# Shaping a nanobody around a proline loop

A proline in a surface loop sits at the centre of this site on the DUF5655 domain-containing protein from a Clostridiales bacterium. Around it lie a tryptophan, a tyrosine, valines and several acidic side chains. The binder is a 125-residue nanobody. All structures here are computed, so read every effect on binding as a prediction rather than a measurement.

Target: MDLAFAELDFFRDGQDKLPIYLALRADFTALAPGCEVRVHKTSISFSAPRPFVYVGFPFRKNYKGWPDRHLVISFNADGPREHPQVVQSTFIRNKLYTIHAVVPYPGELDPELLGMVRFSLHYRNPSGGKT

Starting nanobody: QVQLQESGGGLVQAGGSLRLSCAASGRTDNVVGMGWFRQAPGKEREFVATIYFLGNKTYYTDSVKGRFTISRDNAKNTVYLQMNSLKPDDTAVYYCAARNHFGGRRFGPSEFDYWGQGTQVTVSS

Backbone model:
Amino acid sequence: MDLAFAELDFFRDGQDKLPIYLALRADFTALAPGCEVRVHKTSISFSAPRPFVYVGFPFRKNYKGWPDRHLVISFNADGPREHPQVVQSTFIRNKLYTIHAVVPYPGELDPELLGMVRFSLHYRNPSGGKT
Amino acid sequence: QVQLQESGGGLVQAGGSLRLSCAASGRTDNVVGMGWFRQAPGKEREFVATIYFLGNKTYYTDSVKGRFTISRDNAKNTVYLQMNSLKPDDTAVYYCAARNHFGGRRFGPSEFDYWGQGTQVTVSS
Repeated sequence: MDLAFAELDFFRDGQDKLPIYLALRADFTALAPGCEVRVHKTSISFSAPRPFVYVGFPFRKNYKGWPDRHLVISFNADGPREHPQVVQSTFIRNKLYTIHAVVPYPGELDPELLGMVRFSLHYRNPSGGKT
Repeated sequence: QVQLQESGGGLVQAGGSLRLSCAASGRTDNVVGMGWFRQAPGKEREFVATIYFLGNKTYYTDSVKGRFTISRDNAKNTVYLQMNSLKPDDTAVYYCAARNHFGGRRFGPSEFDYWGQGTQVTVSS
């Protein structure tokens, strides 16, 4: 598992969350082999070729009172999603929603949640994407 | 490990109410949810209600929706089951259960890692 320096630097003030990220990274790169991992100011995106999931730190305003030891994943759907880890489904436009889910543990994602990320992969990359 | 202690069971007339409590102790920092199951004589243990602590998200079996409410106090180590409009069919041993992993909307007994001893609820006609 070879992390880029930018990925490690992203977690320099959140090292307790790095194990959660490593598990997520493993799941997403297995889901979309050869995807591009790009580090932004407030998130890390996974793209194949268009972004299908983002990983970020909790937003204090939106997640006040949630466990500090978690990451937020964000991805797209054609409608709202219900799942214990989903905290928000935001309407963007016709048949486009952003789904936010909390991941407070290192380890494999719940299969149902991973399936929602898989839906996002194909929804964002309908010409078959890289597989 | 996690120890679960139930209380609040008893005998109640049909149409009445009862409140069950479950206190968790021990290594509870990894517990992500708690719930209630019940088992009537000759039947399999069945899911009743659960609460995931993240967001206090609640889920119920269909036969108790609108009548039972699961909740969690501010101490976060105790959950309650408020049972209203009780029917004789609600008669069972009620078990508190806890889980240390997310399992989506899967609420079978195998999804729960720790169990209480059970408390009897009897609803008379």

Numbering runs sequentially along each chain, without an antibody scheme. In the nanobody's CDR2 loop, Tyr52, Lys57 and Tyr59 gather around that proline, target Pro84, while Leu54 rests against target Trp66 and Val102. In CDR3, Phe102 meets target Gln85, Pro104 and Tyr105, Gly104 and Arg106 engage target Asp110, and Arg105 pairs with target Glu112. Each design is built on the current lead, the best sequence so far.

## CDR2 and the proline loop

How does the G55N design bind compared with the starting nanobody?

Prediction: It binds far more weakly. Binder Gly55 only grazes target Trp66, and with asparagine there, no reliable binding arrangement emerges. The loop may need glycine's flexibility in this sequence, but the contacts do not settle the cause.

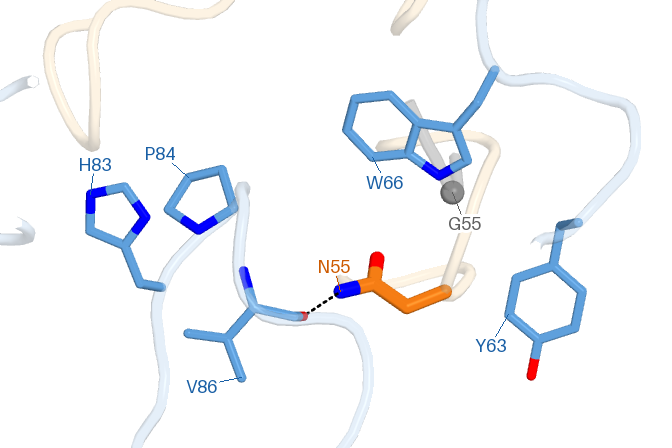
G55N near target Trp66, Pro84 and Val86, with the old side chain gray, the new one orange and target residues blue. Dashes in these pictures mark polar contacts in a single prediction; the description keeps to bonds found in a majority of the models.

Does Y52F make the nanobody stickier to the target?

Prediction: No, less sticky. Binder Tyr52 lies against target Pro84. Phenylalanine keeps the ring and sheds only the hydroxyl, yet the nanobody's placement becomes uncertain. That hydroxyl has no evident target partner, so the loss is unexplained.

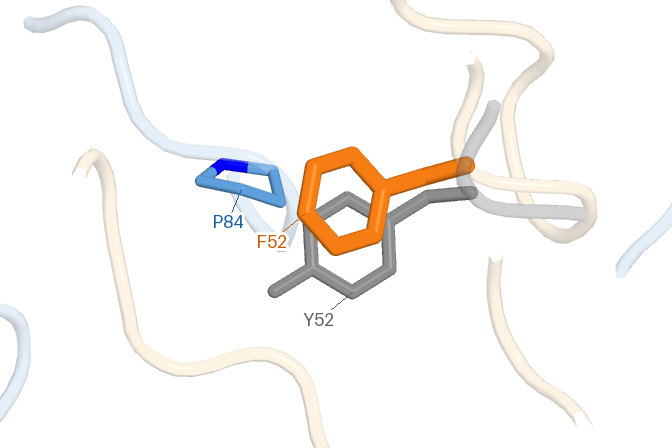
Y52F beside target Pro84.

Should you prioritize a design with L54F, Y59Q and R106P?

Prediction: No, binding falls sharply. The mutations enlarge binder Leu54 beside target Trp66, take the Tyr59 ring off target Pro84, and remove the Arg106 salt bridge to target Asp110. Any of these could be why no convincing complex forms.

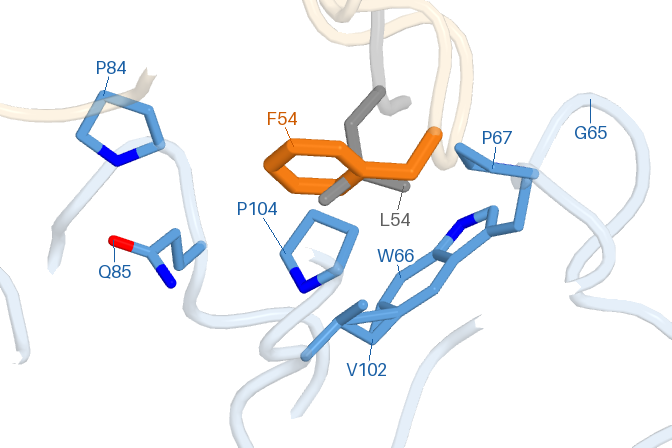
L54F among target Trp66, Gln85 and Val102.

Would the nanobody bind better or worse after K57Y, G103V and G104K?

Prediction: Much worse. Binder Lys57 hydrogen-bonds to the backbone of target His83 and Val86, which a rigid tyrosine would struggle to mimic. Both CDR3 glycines near target Asp110 also gain side chains. The design has no dependable fit, and the causes cannot be separated.

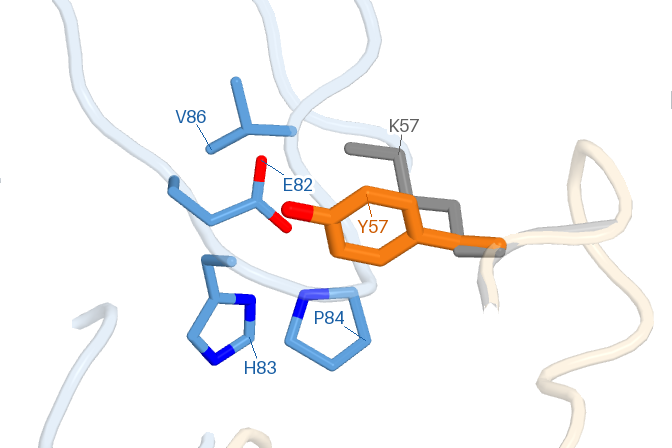
K57Y overlaid on the earlier pose, near target His83, Pro84 and Val86.

Assume Y59K is introduced. Does binding drop?

Prediction: Yes, steeply. Binder Tyr59 hydrogen-bonds to target Glu82 and leans on Pro84. Lysine could in principle pair with the glutamate, but no clear binding mode appears, suggesting that charge cannot replace the ring and its hydroxyl. The starting nanobody remains the current lead.

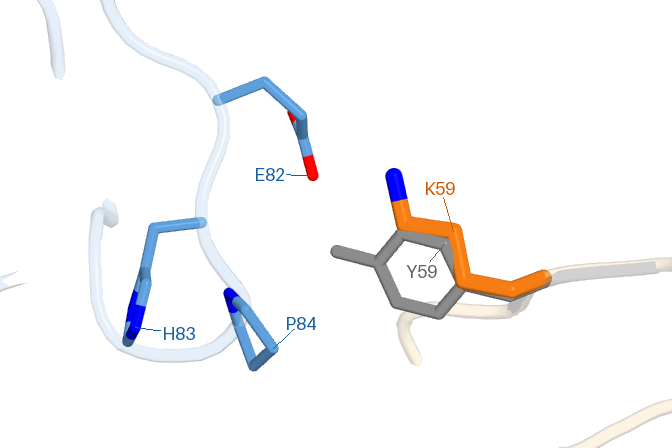
Y59K overlaid on the earlier pose, near target Glu82, His83 and Pro84.

## The acidic patch and the neighbouring proline

How does a design with G55N, N100K and R105H compare with the current lead?

Prediction: It binds far more tightly and becomes the current lead. Binder Arg105 offers a salt bridge to target Glu112. His105 instead nestles against both target Glu82 and Glu112, hydrogen-bonds to each, and also bonds to Glu112 through its backbone. Binder Asn55 now hydrogen-bonds to the backbone of target Val86, and Lys100 brushes target Tyr105, whereas Asn100 has no lasting contact.

Elsewhere, binder Val32, Tyr59 and His101 settle against target Trp66, Glu82 and Tyr105 respectively, while binder Lys57 leaves target Pro84. Notice that G55N, harmful alone, is carried forward here, so its effect may depend on its companions.

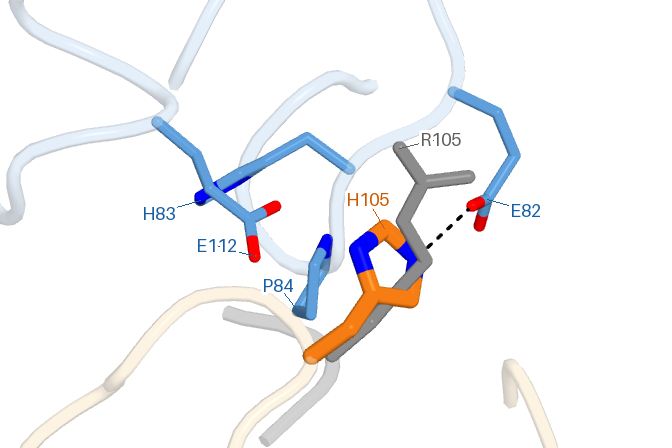
R105H near target Glu82, Pro84 and Glu112.

Does G104Y make the current lead stickier?

Prediction: No, far less sticky. Binder Tyr104 keeps glycine's backbone hydrogen bond to target Asp110 and adds contact with target Glu112. Binder Asn55 and Lys57 gain contacts too. However, Lys57 loses its bonds to the backbone of target His83 and Val86, and binder Tyr59 loses its bond to target Glu82. Bulk in CDR3 seems to shift CDR2 at a cost the new contacts cannot repay.

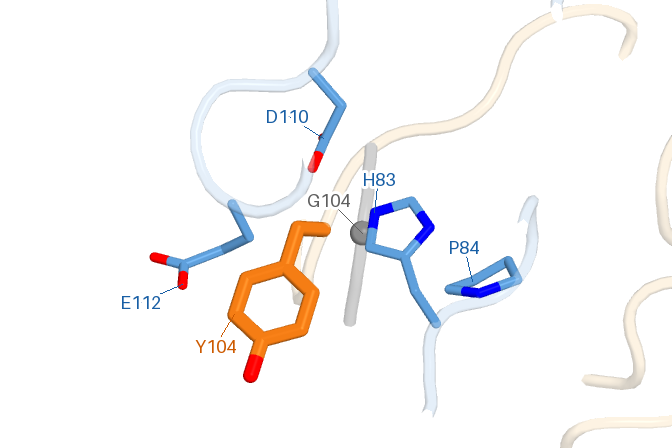
G104Y near target Asp110 and Glu112.

Should you prioritize Y52F in the current lead?

Prediction: Yes, binding rises, and the mutation is kept. Both rings rest on target Pro84, so the contacts do not explain the gain. The same mutation weakens predicted binding in the starting nanobody, which shows how much the surrounding sequence matters.

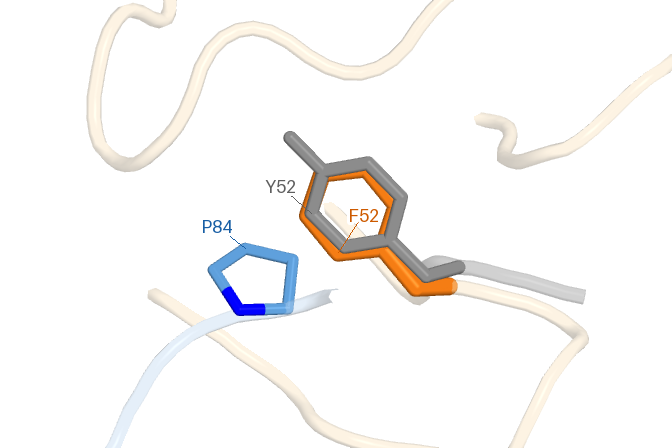
Y52F against target Pro84.

Would binding be better or worse after H105R?

Prediction: Much worse. Binder Arg105 restores the salt bridge to target Glu112, keeps the backbone bond to it, and touches target Glu82 and Pro84. It gives up histidine's side-chain hydrogen bonds spanning both glutamates. This single reversal supports keeping His105, whose compact ring probably suits the patch better than a long, charged chain.

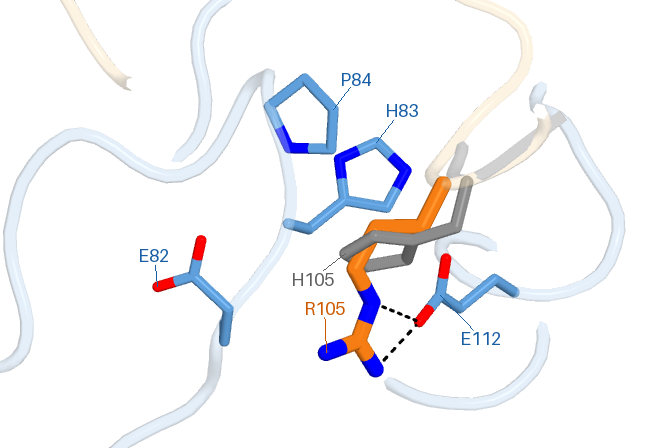
H105R near target Glu82, Pro84 and Glu112.

## The hydrophobic patch and the exposed backbone

Assume L54V, G103L and G104I are introduced. Does binding drop?

Prediction: Yes, heavily. Binder Leu54 now reaches target Tyr63, Trp66, Gln85, Val87 and Val102, and the shorter valine may leave that patch underfilled. Replacing both glycines could also crowd target Asp110. The modelled complex is too uncertain to tell these effects apart.

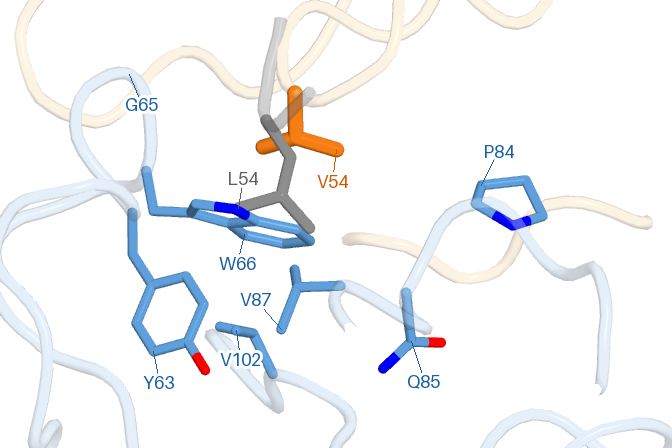
L54V among target Tyr63, Trp66, Val87 and Val102.

How does a design with N55I, K57R and G104D bind relative to the current lead?

Prediction: Far more weakly. No trustworthy arrangement emerges, but there are several suspects. Isoleucine cannot reproduce a side-chain hydrogen bond from binder Asn55 to target Val86. Arginine keeps the charge with which binder Lys57 pairs with target Glu82, but changes its geometry. Binder Asp104 may be repelled by target Asp110.

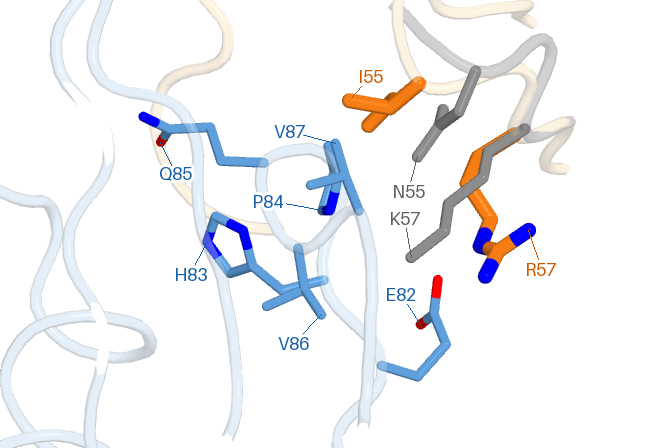
N55I and K57R overlaid on the earlier pose, near target Glu82, His83 and Val86.

Do L54Q, Y59E and G104N make the nanobody stickier?

Prediction: No, much less sticky. Binder Gln54 brings a polar group to a largely greasy patch, Glu59 replaces a hydrogen-bond partner of target Glu82 with a like charge, and Asn104 removes the glycine beside target Asp110. Each could contribute to the lack of a settled fit.

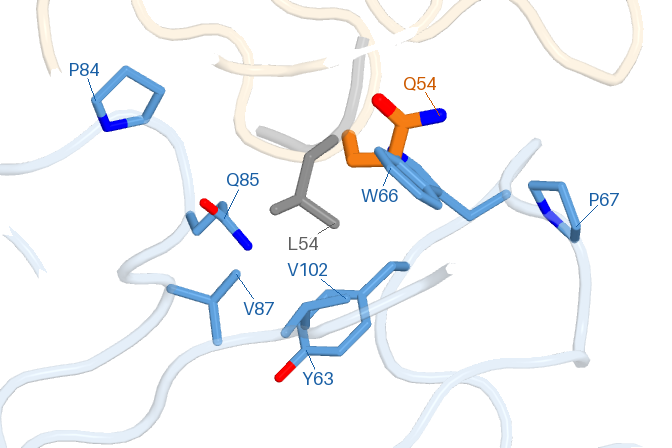
L54Q overlaid on the earlier pose, near target Trp66, Val87 and Val102.

## The aromatic contacts and their surroundings

Should you prioritize a design with F53W, N56D and F102Y?

Prediction: Yes, binding rises, and this becomes the current lead. Binder Tyr102 keeps phenylalanine's contacts with target Pro84, Gln85, Pro104 and Tyr105, including a backbone hydrogen bond to the last. Binder position 53 trades a light touch on target Trp66 for one on Lys64 and Gly65, while position 56 still has no steady partner. Binder Lys57 regains target Pro84, and binder Val32 leaves target Trp66. These shifts do not single out any mutation as responsible.

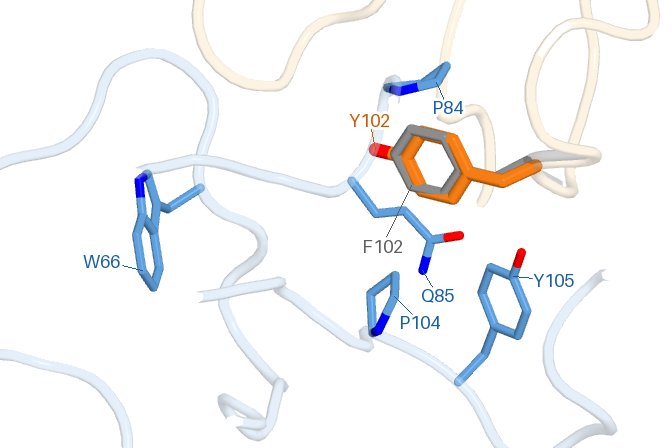
F102Y among target Pro84, Gln85, Pro104 and Tyr105.

Would the nanobody bind better or worse after K57S, Y102F and H105R?

Prediction: Far worse. Serine is uncharged and probably too short to replace binder Lys57 at target Glu82, His83 and Val86, and H105R has already proved costly alone in the predictions. With no credible complex to inspect, the part played by Y102F stays unknown.

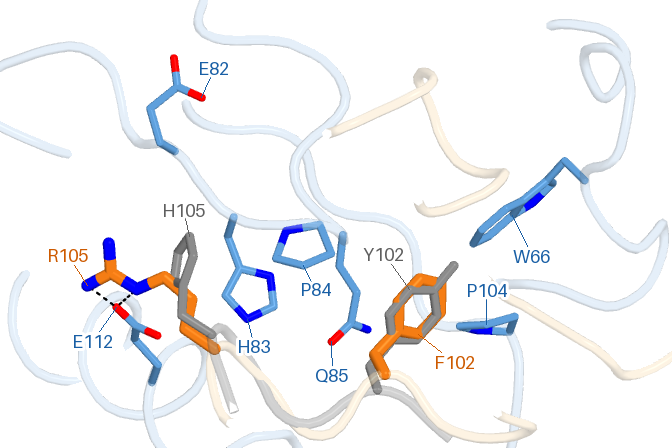
Y102F and H105R near target Glu82, Pro84, Pro104 and Glu112.

Assume V32A, D56N and G104R are introduced. Does binding drop?

Prediction: Yes, sharply. Binder Val32 only skims target Tyr105, and binder Asp56 has no stable contact. Suspicion therefore falls on replacing Gly104, whose backbone bonds to target Asp110, although this design does not isolate it. Despite arginine's complementary charge, the nanobody finds no definite position.

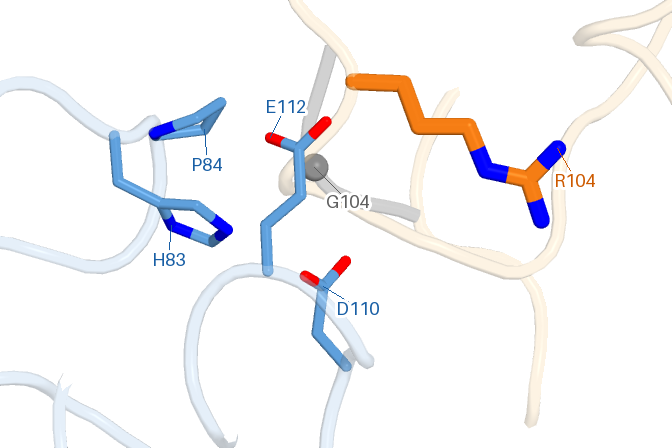
G104R near target Asp110 and Glu112.

How does a design with F52M, Y59V and H101V compare with the current lead?

Prediction: It binds much more weakly. Each mutation removes a ring: binder Phe52 and Tyr59 from target Pro84, and binder His101 from target Tyr105. The Tyr59 hydrogen bond to target Glu82 goes too. No reliable complex results, perhaps because flat faces suit these surfaces better than flexible or branched chains.

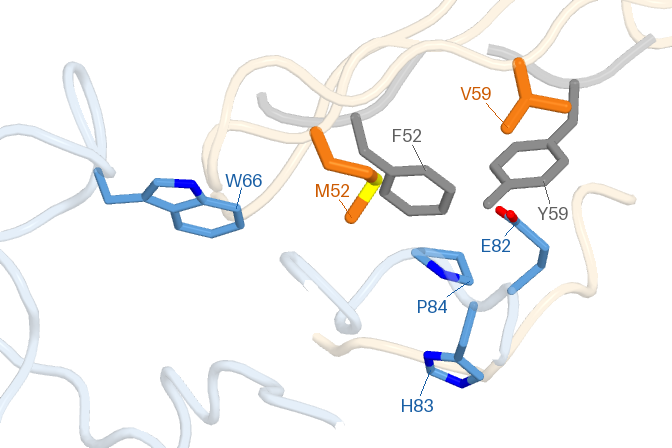
Y59V and F52M near target Glu82 and Pro84.

Do K57R, Y102N and G104P make the nanobody stickier?

Prediction: No, far less sticky. Proline lacks the backbone NH that binder Gly104 probably offers target Asp110. Asparagine covers less surface than binder Tyr102, and arginine may disturb the bonds made by binder Lys57. The placement is uncertain, so these remain inferences.

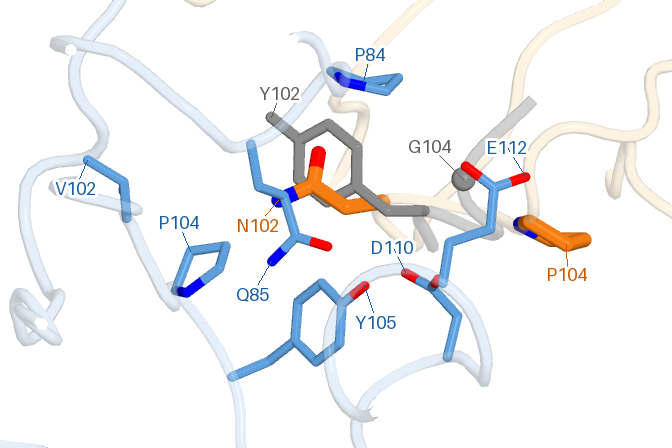
Y102N and G104P overlaid on the earlier pose, near target Pro104, Tyr105 and Asp110.

## The whole interface

The best design carries Y52F, F53W, G55N, N56D, N100K, F102Y and R105H. It is predicted to bind far better than the starting nanobody, and its interface is modelled with confidence.

Final nanobody: QVQLQESGGGLVQAGGSLRLSCAASGRTDNVVGMGWFRQAPGKEREFVATIFWLNDKTYYTDSVKGRFTISRDNAKNTVYLQMNSLKPDDTAVYYCAARKHYGGHRFGPSEFDYWGQGTQVTVSS

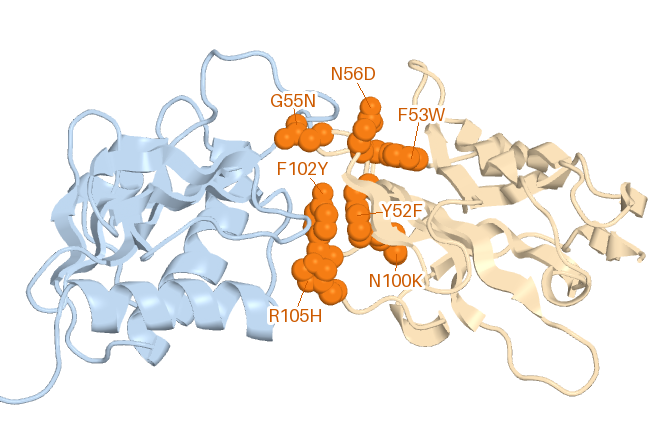
The final complex, with the target pale blue, the nanobody pale orange and side chains that differ from the start as orange spheres.

## What this target wants from a binder

The predictions favor aromatic rings around target Pro84, supplied by binder Phe52, Tyr59 and Tyr102. In CDR2, they also favor a hydrophobic Leu54 against target Trp66, Val87 and Val102, and a long, positive Lys57 reaching target Glu82 and the backbone of His83 and Val86. Those two binder positions are only mutated alongside others, so their case is less direct.

In CDR3, the predictions favor binder His101 and Tyr102 against target Tyr105, glycine at binder position 104 beside target Asp110, and a compact hydrogen-bonding His105 between target Glu82 and Glu112.

They argue against adding a side chain at binder position 104, stripping away the rings, or assuming that an acidic surface rewards more positive charge: Y59K and H105R each sharply weaken predicted binding. They also favor retesting a mutation once the surrounding sequence changes, as Y52F shows.